# Mutating a nanobody against a bacterial response regulator

Target, a bacterial response regulator (possibly a single domain): MTKRILIAEDDLMSSEMLATFARGKGYEVVAVLDGVELLTMLAEQQFDVIITDLMMATLDGASATEIMRMLEITTPVIALTALSADEIELVKDKFIKVYQKPCDFNALFECVSLLTGEAA

Starting binder, a 122-residue nanobody: QVQLQESGGGSVQPGGSLTLSCAASGYTENIVLMGWFRQAPGKENEGVAAILTEIPLTTYADSVKGRFTISRDNAKDTVYLRMNSLKPEDTAIYYCASKLKNGSFLFLFDYWGQGTQVTVSS

Here is the predicted structure of the unmutated complex.
């Protein structure tokens, strides 16, 4: 059963690098550009893990995650963000894990592997 | 800035119906989410229903599912809460809240109304 990752990232180069790495690990990937598209996609399809930036235009990743929970969507959410450590501290309880950019993708995908039950 | 004004509150017998309105004014084109919250005497504020403005996604508290409907007027910046099959435990002050595009990432809702009283008395 192929595990599916939803990526919300408004920088297209960063999104494609992340998606390419995830596909190289055997995941299916859907990528969206903001929190509204993230919620739209979650209304239409199921995913095993969400990776989201926090600072996105239109709707930020922290707000989108809270709305997800109001919609009773329990999919684990990993944040990947350029925010400072102090800013991350204020919102990290909304996420199962927060990584600061630049992020070691091997570390990120070890976390994804644990969340999806995939063999490392 | 956004201002929110609730209306439509009142008293009703159990089993009755009311429709609340929340009219938004100001920079309303930036609203992405509107919601209803309520606070009963001696209880914490609880979310009741919410609606996204750009896509037709709605959510409801378990306690009101099937009885309450949130909707939005496409032509106006107004959100409605139709409350059917009302129960005494629905008695509360009902608040409207809004989330703006590029609003705070620290708190979901940026602006709140002053509330409207709903009383369901047997």
């Amino acid at each position: 059963m192929t595990k599916r990752i939803l990526i919300a990232e408004d920088d297209l180069m960063s999104s494609e690098m992340l998606a390419t790495f995830a596909r190289g690990k055997g995941y299916e990937v859907v990528a969206v550009l903001d929190g509204v598209e993230l919620l739209t996609m979650l209304a239409e399809q199921q995913f095993d893990v969400i990776i989201t930036d926090l600072m996105m235009a239109t709707l930020d990743g922290a707000s989108a995650t809270e709305i997800m929970r109001m919609l009773e969507i329990t999919t684990p959410v990993i944040a990947l963000t350029a925010l400072s450590a102090d800013e991350i501290e204020l919102v990290k309880d909304k996420f199962i894990k927060v990584y600061q950019k630049p992020c070691d993708f091997n570390a990120l995908f070890e976390c994804v592997s644990l969340l999806t039950g995939e063999a490392a | 800035q956004v201002q929110l004004q609730e209306s439509g509150g009142g008293s009703v017998q159990p089993g009755g119906s009311l429709t609340l309105s929340c009219a938004a004014s100001g920079y309303t084109e930036n609203i992405v989410l509107m919601g209803w919250f309520r606070q009963a005497p001696g209880k914490e504020n609880e979310g009741v229903a919410a609606i996204l403005t750009e896509i037709p996604l709605t959510t409801y508290a378990d306690s009101v599912k099937g009885r309450f409907t949130i909707s939005r007027d496409n032509a106006k910046d107004t959100v409605y809460l139709r409350m059917n099959s009302l129960k005494p435990e629905d008695t509360a002050i009902y608040y409207c809240a809004s989330k703006l595009k590029n609003g705070s990432f620290l708190f979901l809702f940026d602006y709140w109304g002053q509330g409207t009283q709903v009383t369901v008395s047997s």

The site combines a target loop spanning Leu54 to Asp60 with largely hydrophobic helical surfaces, including Leu39, Ile67, Met70, Leu71 and Leu90. The nanobody engages it through all three CDRs and the framework. Numbering is sequential along each chain, not by an antibody scheme.

All structures and binding effects are computational predictions, not measurements. Each step mutates the incumbent, the best design so far.

## Step 1: F105P/F107P

The F105P/F107P variant is a weaker predicted binder than the starting design. In CDR3, Phe105 lies against target Met55, Asp60, Leu83, Glu87 and Val91, whereas proline keeps only Asp60. Binder position 107 loses its faint contact with target Ser63 and Glu66. Lost surface or a stiffened loop may be responsible.

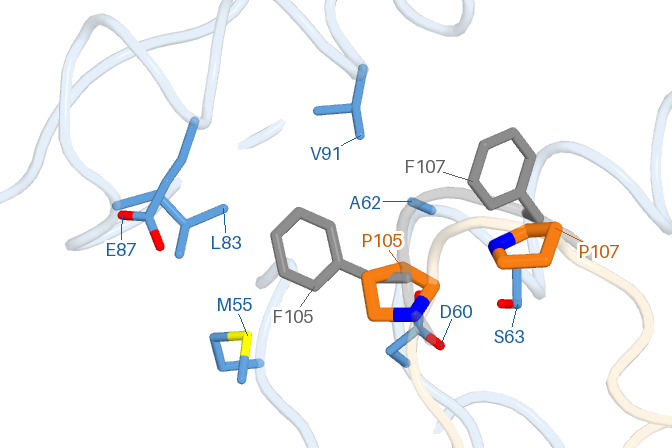
F105P/F107P near target Met55, Asp60 and Leu83, with old side chains gray, new ones orange and target residues blue. Each close-up shows one of several predicted models, with close polar atoms joined by dashes; the description keeps to bonds found in a majority of the models.

## Step 2: F105I/L108Q

Judged against the incumbent, F105I/L108Q confers diminished predicted binding. Ile105 retains target Leu83, Glu87 and Val91 but not Met55 or Asp60. Polar Gln108 leaves target Ser63, Glu66 and Ile67, where binder Phe107 takes over, and binder Asn102 loses its backbone-to-backbone hydrogen bond with target Thr58.

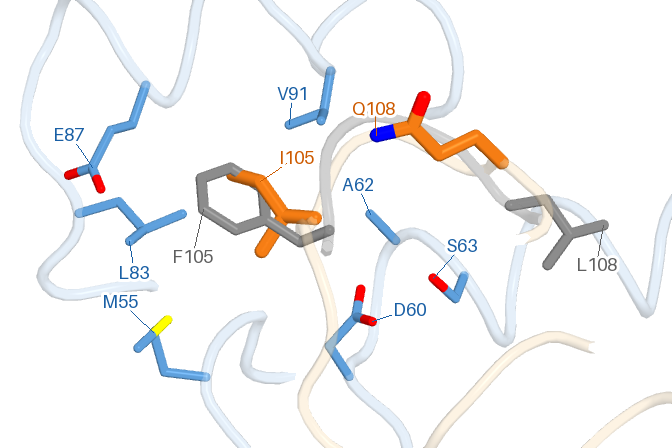
F105I/L108Q near target Ser63, Leu83 and Val91.

## Step 3: L33Y/K101E

Predicted binding by L33Y/K101E trails that of the incumbent. Tyr33 in CDR1 preserves leucine's contact with target Ile67, but Glu101 only grazes target Thr58, against which lysine rests. Binder Thr59 also loses its hydrogen bond to the target Met70 backbone. Either loss may contribute.

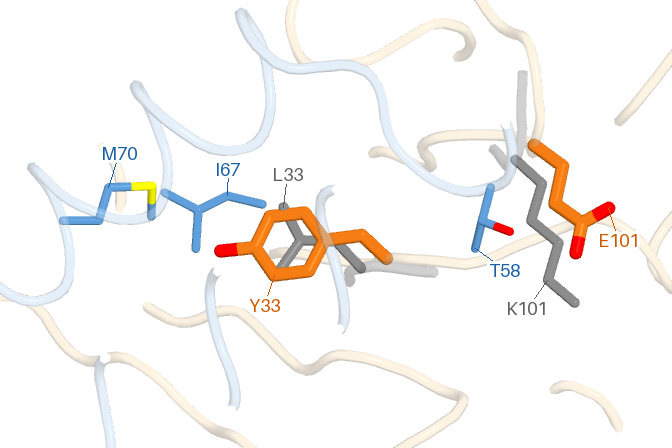
L33Y/K101E with target Thr58, Ile67 and Met70.

## Step 4: T58I/L108Y

The short version for T58I/L108Y: likely much worse binding. The variant cannot be placed reliably, so its contacts are unknown. Binder Thr58 in CDR2 only brushes target Leu71, while Leu108 sits against target Ser63, Glu66 and Ile67, where tyrosine may be too bulky.

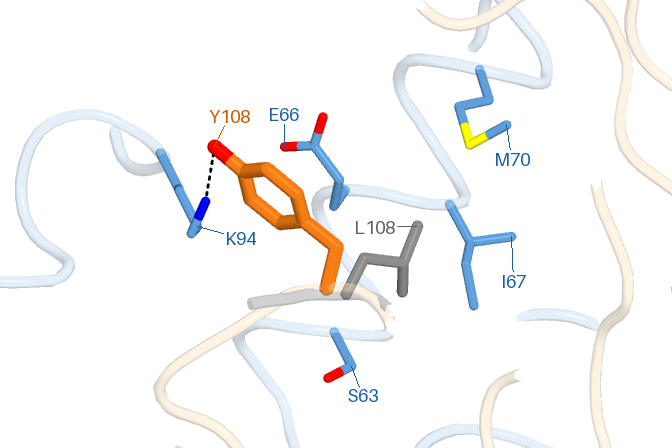
L108Y beside target Ser63, Glu66 and Ile67.

## Step 5: N102G/F105P

The N102G/F105P variant is a stronger predicted binder and becomes the incumbent. Asn102 hydrogen-bonds to the target Thr58 backbone; Gly102 pairs its backbone with both Ala57 and Thr58. Pro105 gives up target Met55, Glu87 and Val91, keeps Asp60 and Leu83, and gains Leu54.

Glycine's flexibility plausibly lets CDR3 follow the target loop more closely. F105P also appears in the unfavorable step 1, so its partner mutation seems to matter, although neither change here is tested alone.

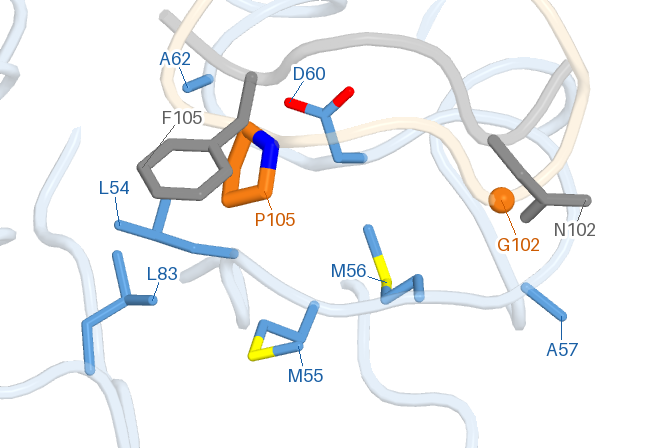
N102G/F105P against target Leu54, Ala57, Asp60 and Leu83.

## Step 6: G102D/P105K

Relative to the new incumbent, G102D/P105K sharply diminishes predicted binding, and no dependable complex emerges. Aspartate may disturb the backbone pairing with target Ala57 and Thr58, while lysine puts a long, charged side chain where proline meets target Leu54 and Leu83.

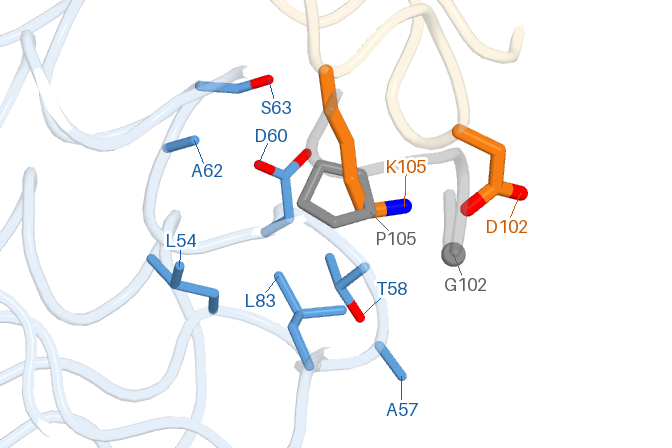
G102D/P105K near target Leu54, Ala57, Thr58 and Asp60.

## Step 7: L33F/L108Y

Predicted binding by L33F/L108Y falls far behind the incumbent's, with the binding geometry uncertain. Aromatic rings replace the leucines facing target Ile67 (binder position 33) and Ser63 and Glu66 (position 108). L108Y is shared with step 4, again suggesting crowding.

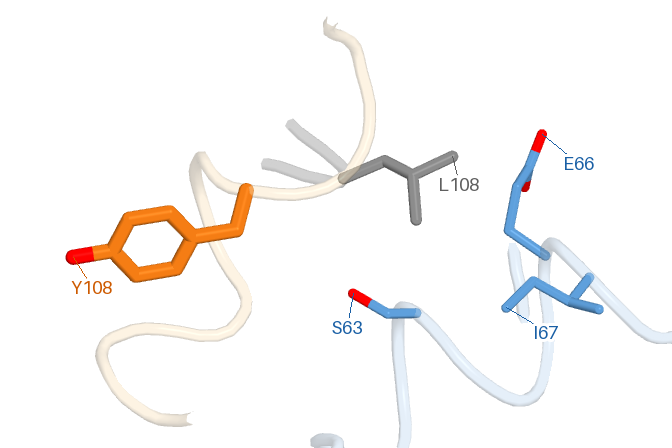
L108Y with target Ser63, Glu66 and Ile67.

## Step 8: G103R/L108T

G103R/L108T likely binds much worse and yields no trustworthy arrangement. Binder Gly103 skims target Asp60, and there may be no room for arginine despite its complementary charge. Threonine, shorter and more polar than Leu108, may cover target Ser63 and Glu66 poorly.

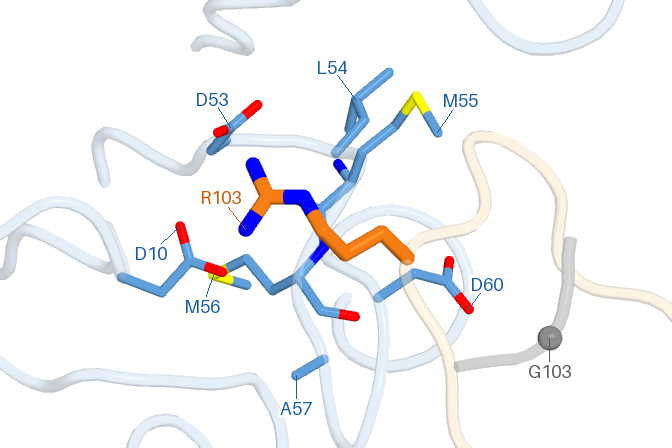
G103R overlaid on the incumbent's pose, near target Asp10, Asp53 and Asp60.

## Step 9: G102Q/L106Q

The G102Q/L106Q variant is a weaker predicted binder than the incumbent. Gln102 touches target Ala57 but forfeits glycine's backbone hydrogen bonds. Gln106 keeps target Leu90, loses Glu87 and adds a backbone hydrogen bond to Lys94. Binder Pro105 leaves target Leu54 and Leu83, suggesting that the new bond accompanies a less favorable CDR3 position.

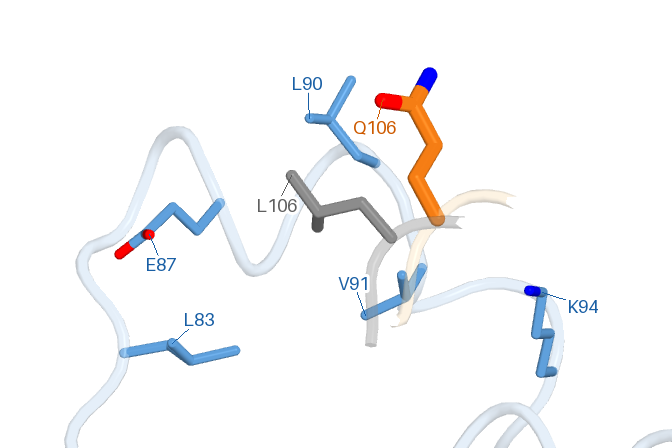
L106Q among target Glu87, Leu90 and Lys94.

## Step 10: A50F/D110Q

Judged against the incumbent, A50F/D110Q confers greatly improved predicted binding and is carried forward. Ala50 in CDR2 makes no stable contact, whereas Phe50 reaches target Met70, whose flexible, sulfur-containing side chain suits an aromatic partner. Binder Lys99 also settles against target Leu59 and Ser63.

Binder position 110 has no stable contact either way, but removing its negative charge could help against this acidic target. The two contributions cannot be separated.

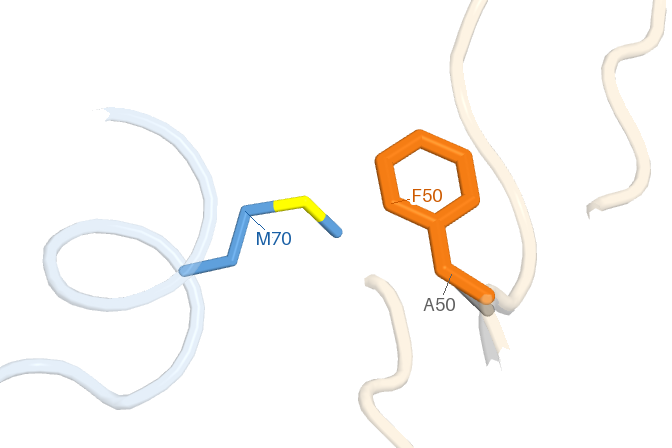
A50F beside target Met70.

## Step 11: L52R/P105D

Predicted binding by L52R/P105D trails the new incumbent's by a wide margin, and its placement is unresolved. Binder Leu52 lightly touches target Leu39, Leu59 and Ile67, a greasy setting for arginine. Pro105 now contacts target Leu54, Met55, Asp60 and Leu83, so aspartate would face both nonpolar groups and a like charge.

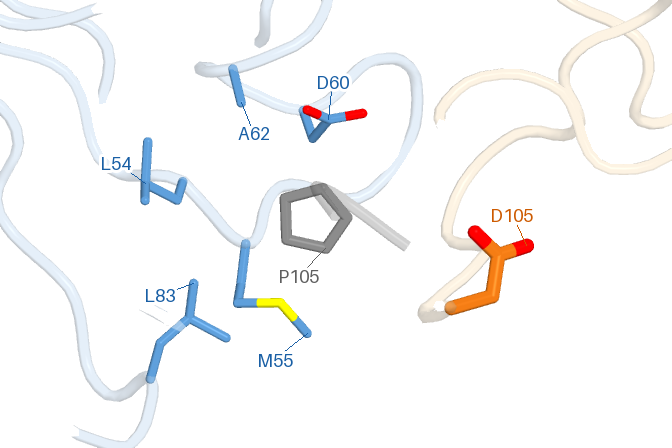
P105D overlaid on the incumbent's pose, near target Leu54, Met55, Asp60 and Leu83.

## Step 12: T59L/F107Y

For T59L/F107Y, the likely result is worse binding. Binder Leu59 keeps threonine's contacts with target Met70 and Leu71 and adds Ile67, while Tyr107, like phenylalanine, merely grazes target Ser63. Binder Ile55 loses target Thr40, but the contacts do not clearly explain the decline.

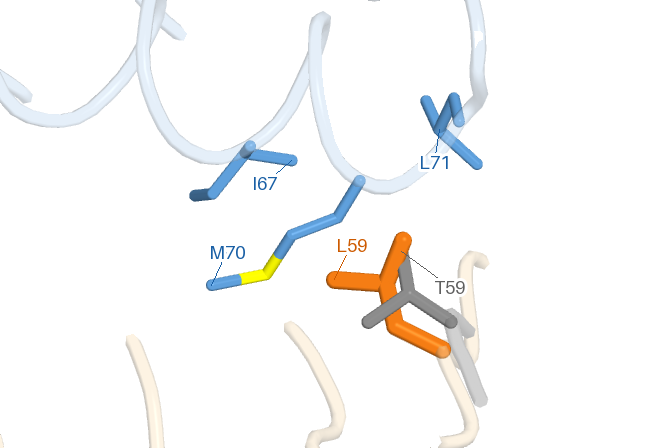
T59L with target Ile67, Met70 and Leu71.

## Step 13: L57P/P105F

The L57P/P105F variant is a much weaker predicted binder than the incumbent. Binder Leu57 rests on target Leu39 and Leu71; proline abandons both and only brushes Thr40. Restored Phe105 trades target Leu54 for Val91, and binder Val32 and Glu54 lose target Leu59 and Val36, respectively. The lost CDR2 packing is a plausible cause, though not an isolated one.

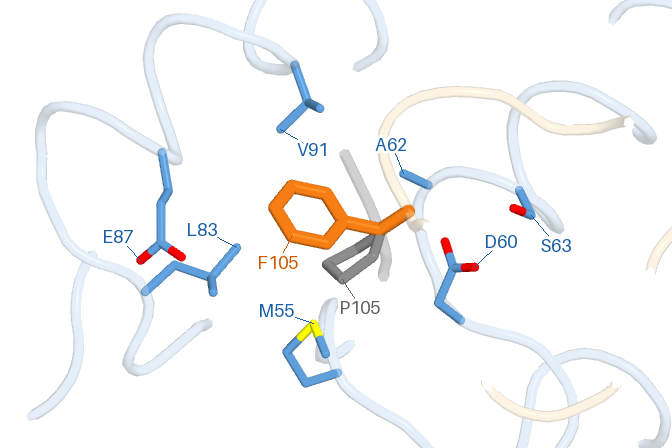
P105F near target Met55, Asp60, Leu83 and Val91.

## Step 14: V32N/K99N

Against the incumbent, V32N/K99N greatly diminishes predicted binding, leaving no credible docking. Binder Val32 and Lys99 both contact target Leu59, and the lysine also forms a salt bridge with Asp60 and a hydrogen bond to Ser63. Asparagine is more polar than valine and lacks lysine's reach and charge.

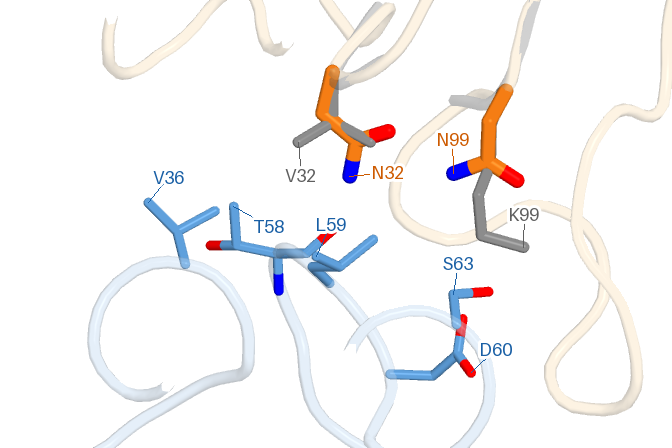
V32N/K99N overlaid on the incumbent's pose, near target Leu59, Asp60 and Ser63.

## Step 15: L57S/G103P

Predicted binding by L57S/G103P lags far behind the incumbent's, with no well-defined complex. Serine probably cannot replace binder Leu57 against target Leu39 and Leu71, and proline at 103 may distort CDR3 near target Asp60.

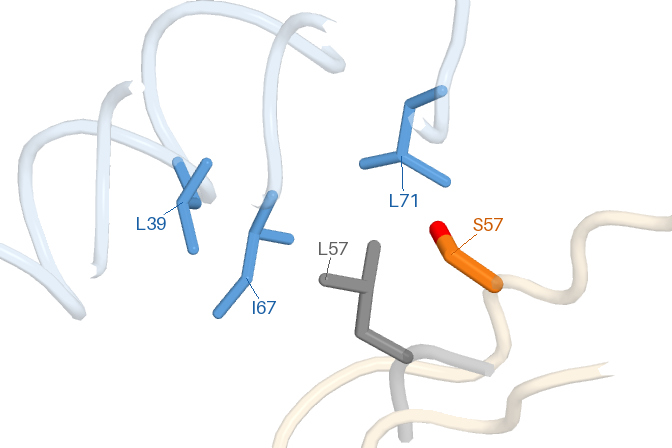
L57S with target Leu39, Ile67 and Leu71.

## The best design and what the target favors

The best design, from step 10, carries A50F/N102G/F105P/D110Q. It has a confidently modelled interface and far better predicted binding than the start.

Final sequence: QVQLQESGGGSVQPGGSLTLSCAASGYTENIVLMGWFRQAPGKENEGVAFILTEIPLTTYADSVKGRFTISRDNAKDTVYLRMNSLKPEDTAIYYCASKLKGGSPLFLFQYWGQGTQVTVSS

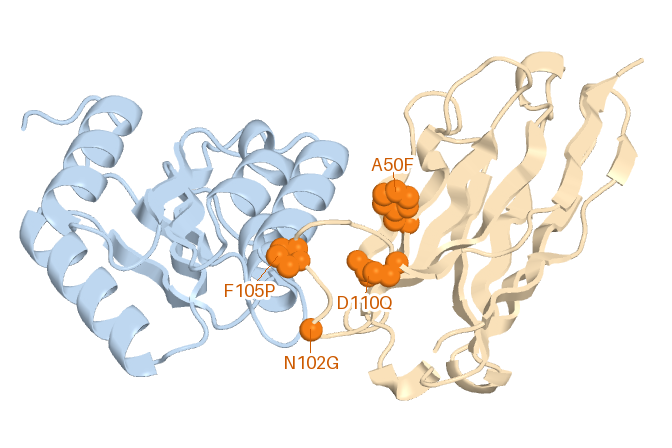
The final complex, with the target pale blue, the binder pale orange and side chains that differ from the start as orange spheres.

Because all mutations come in pairs, individual preferences are inferences. The predictions favor hydrophobic cover of the target helices: binder Phe50 on Met70, Leu57 on Leu39 and Leu71, Leu33 on Ile67, Ile55 on Val36 and Thr40, and Leu106 on Leu90. Binder position 108 appears to need a medium-sized aliphatic residue beside target Ser63 and Glu66, since variants with glutamine, tyrosine or threonine all fare worse.

Along the target loop, the predictions favor binder Gly102 for backbone pairing with Ala57 and Thr58, compact Pro105 against Leu54 and Leu83, nonpolar Val32 on Leu59, and long, positive Lys99 at Asp60. They disfavor charges at binder positions 52 and 105, replacing the glycines at 102 and 103, and shortening Leu57. Added contacts alone, as in step 12, do not guarantee better predicted binding.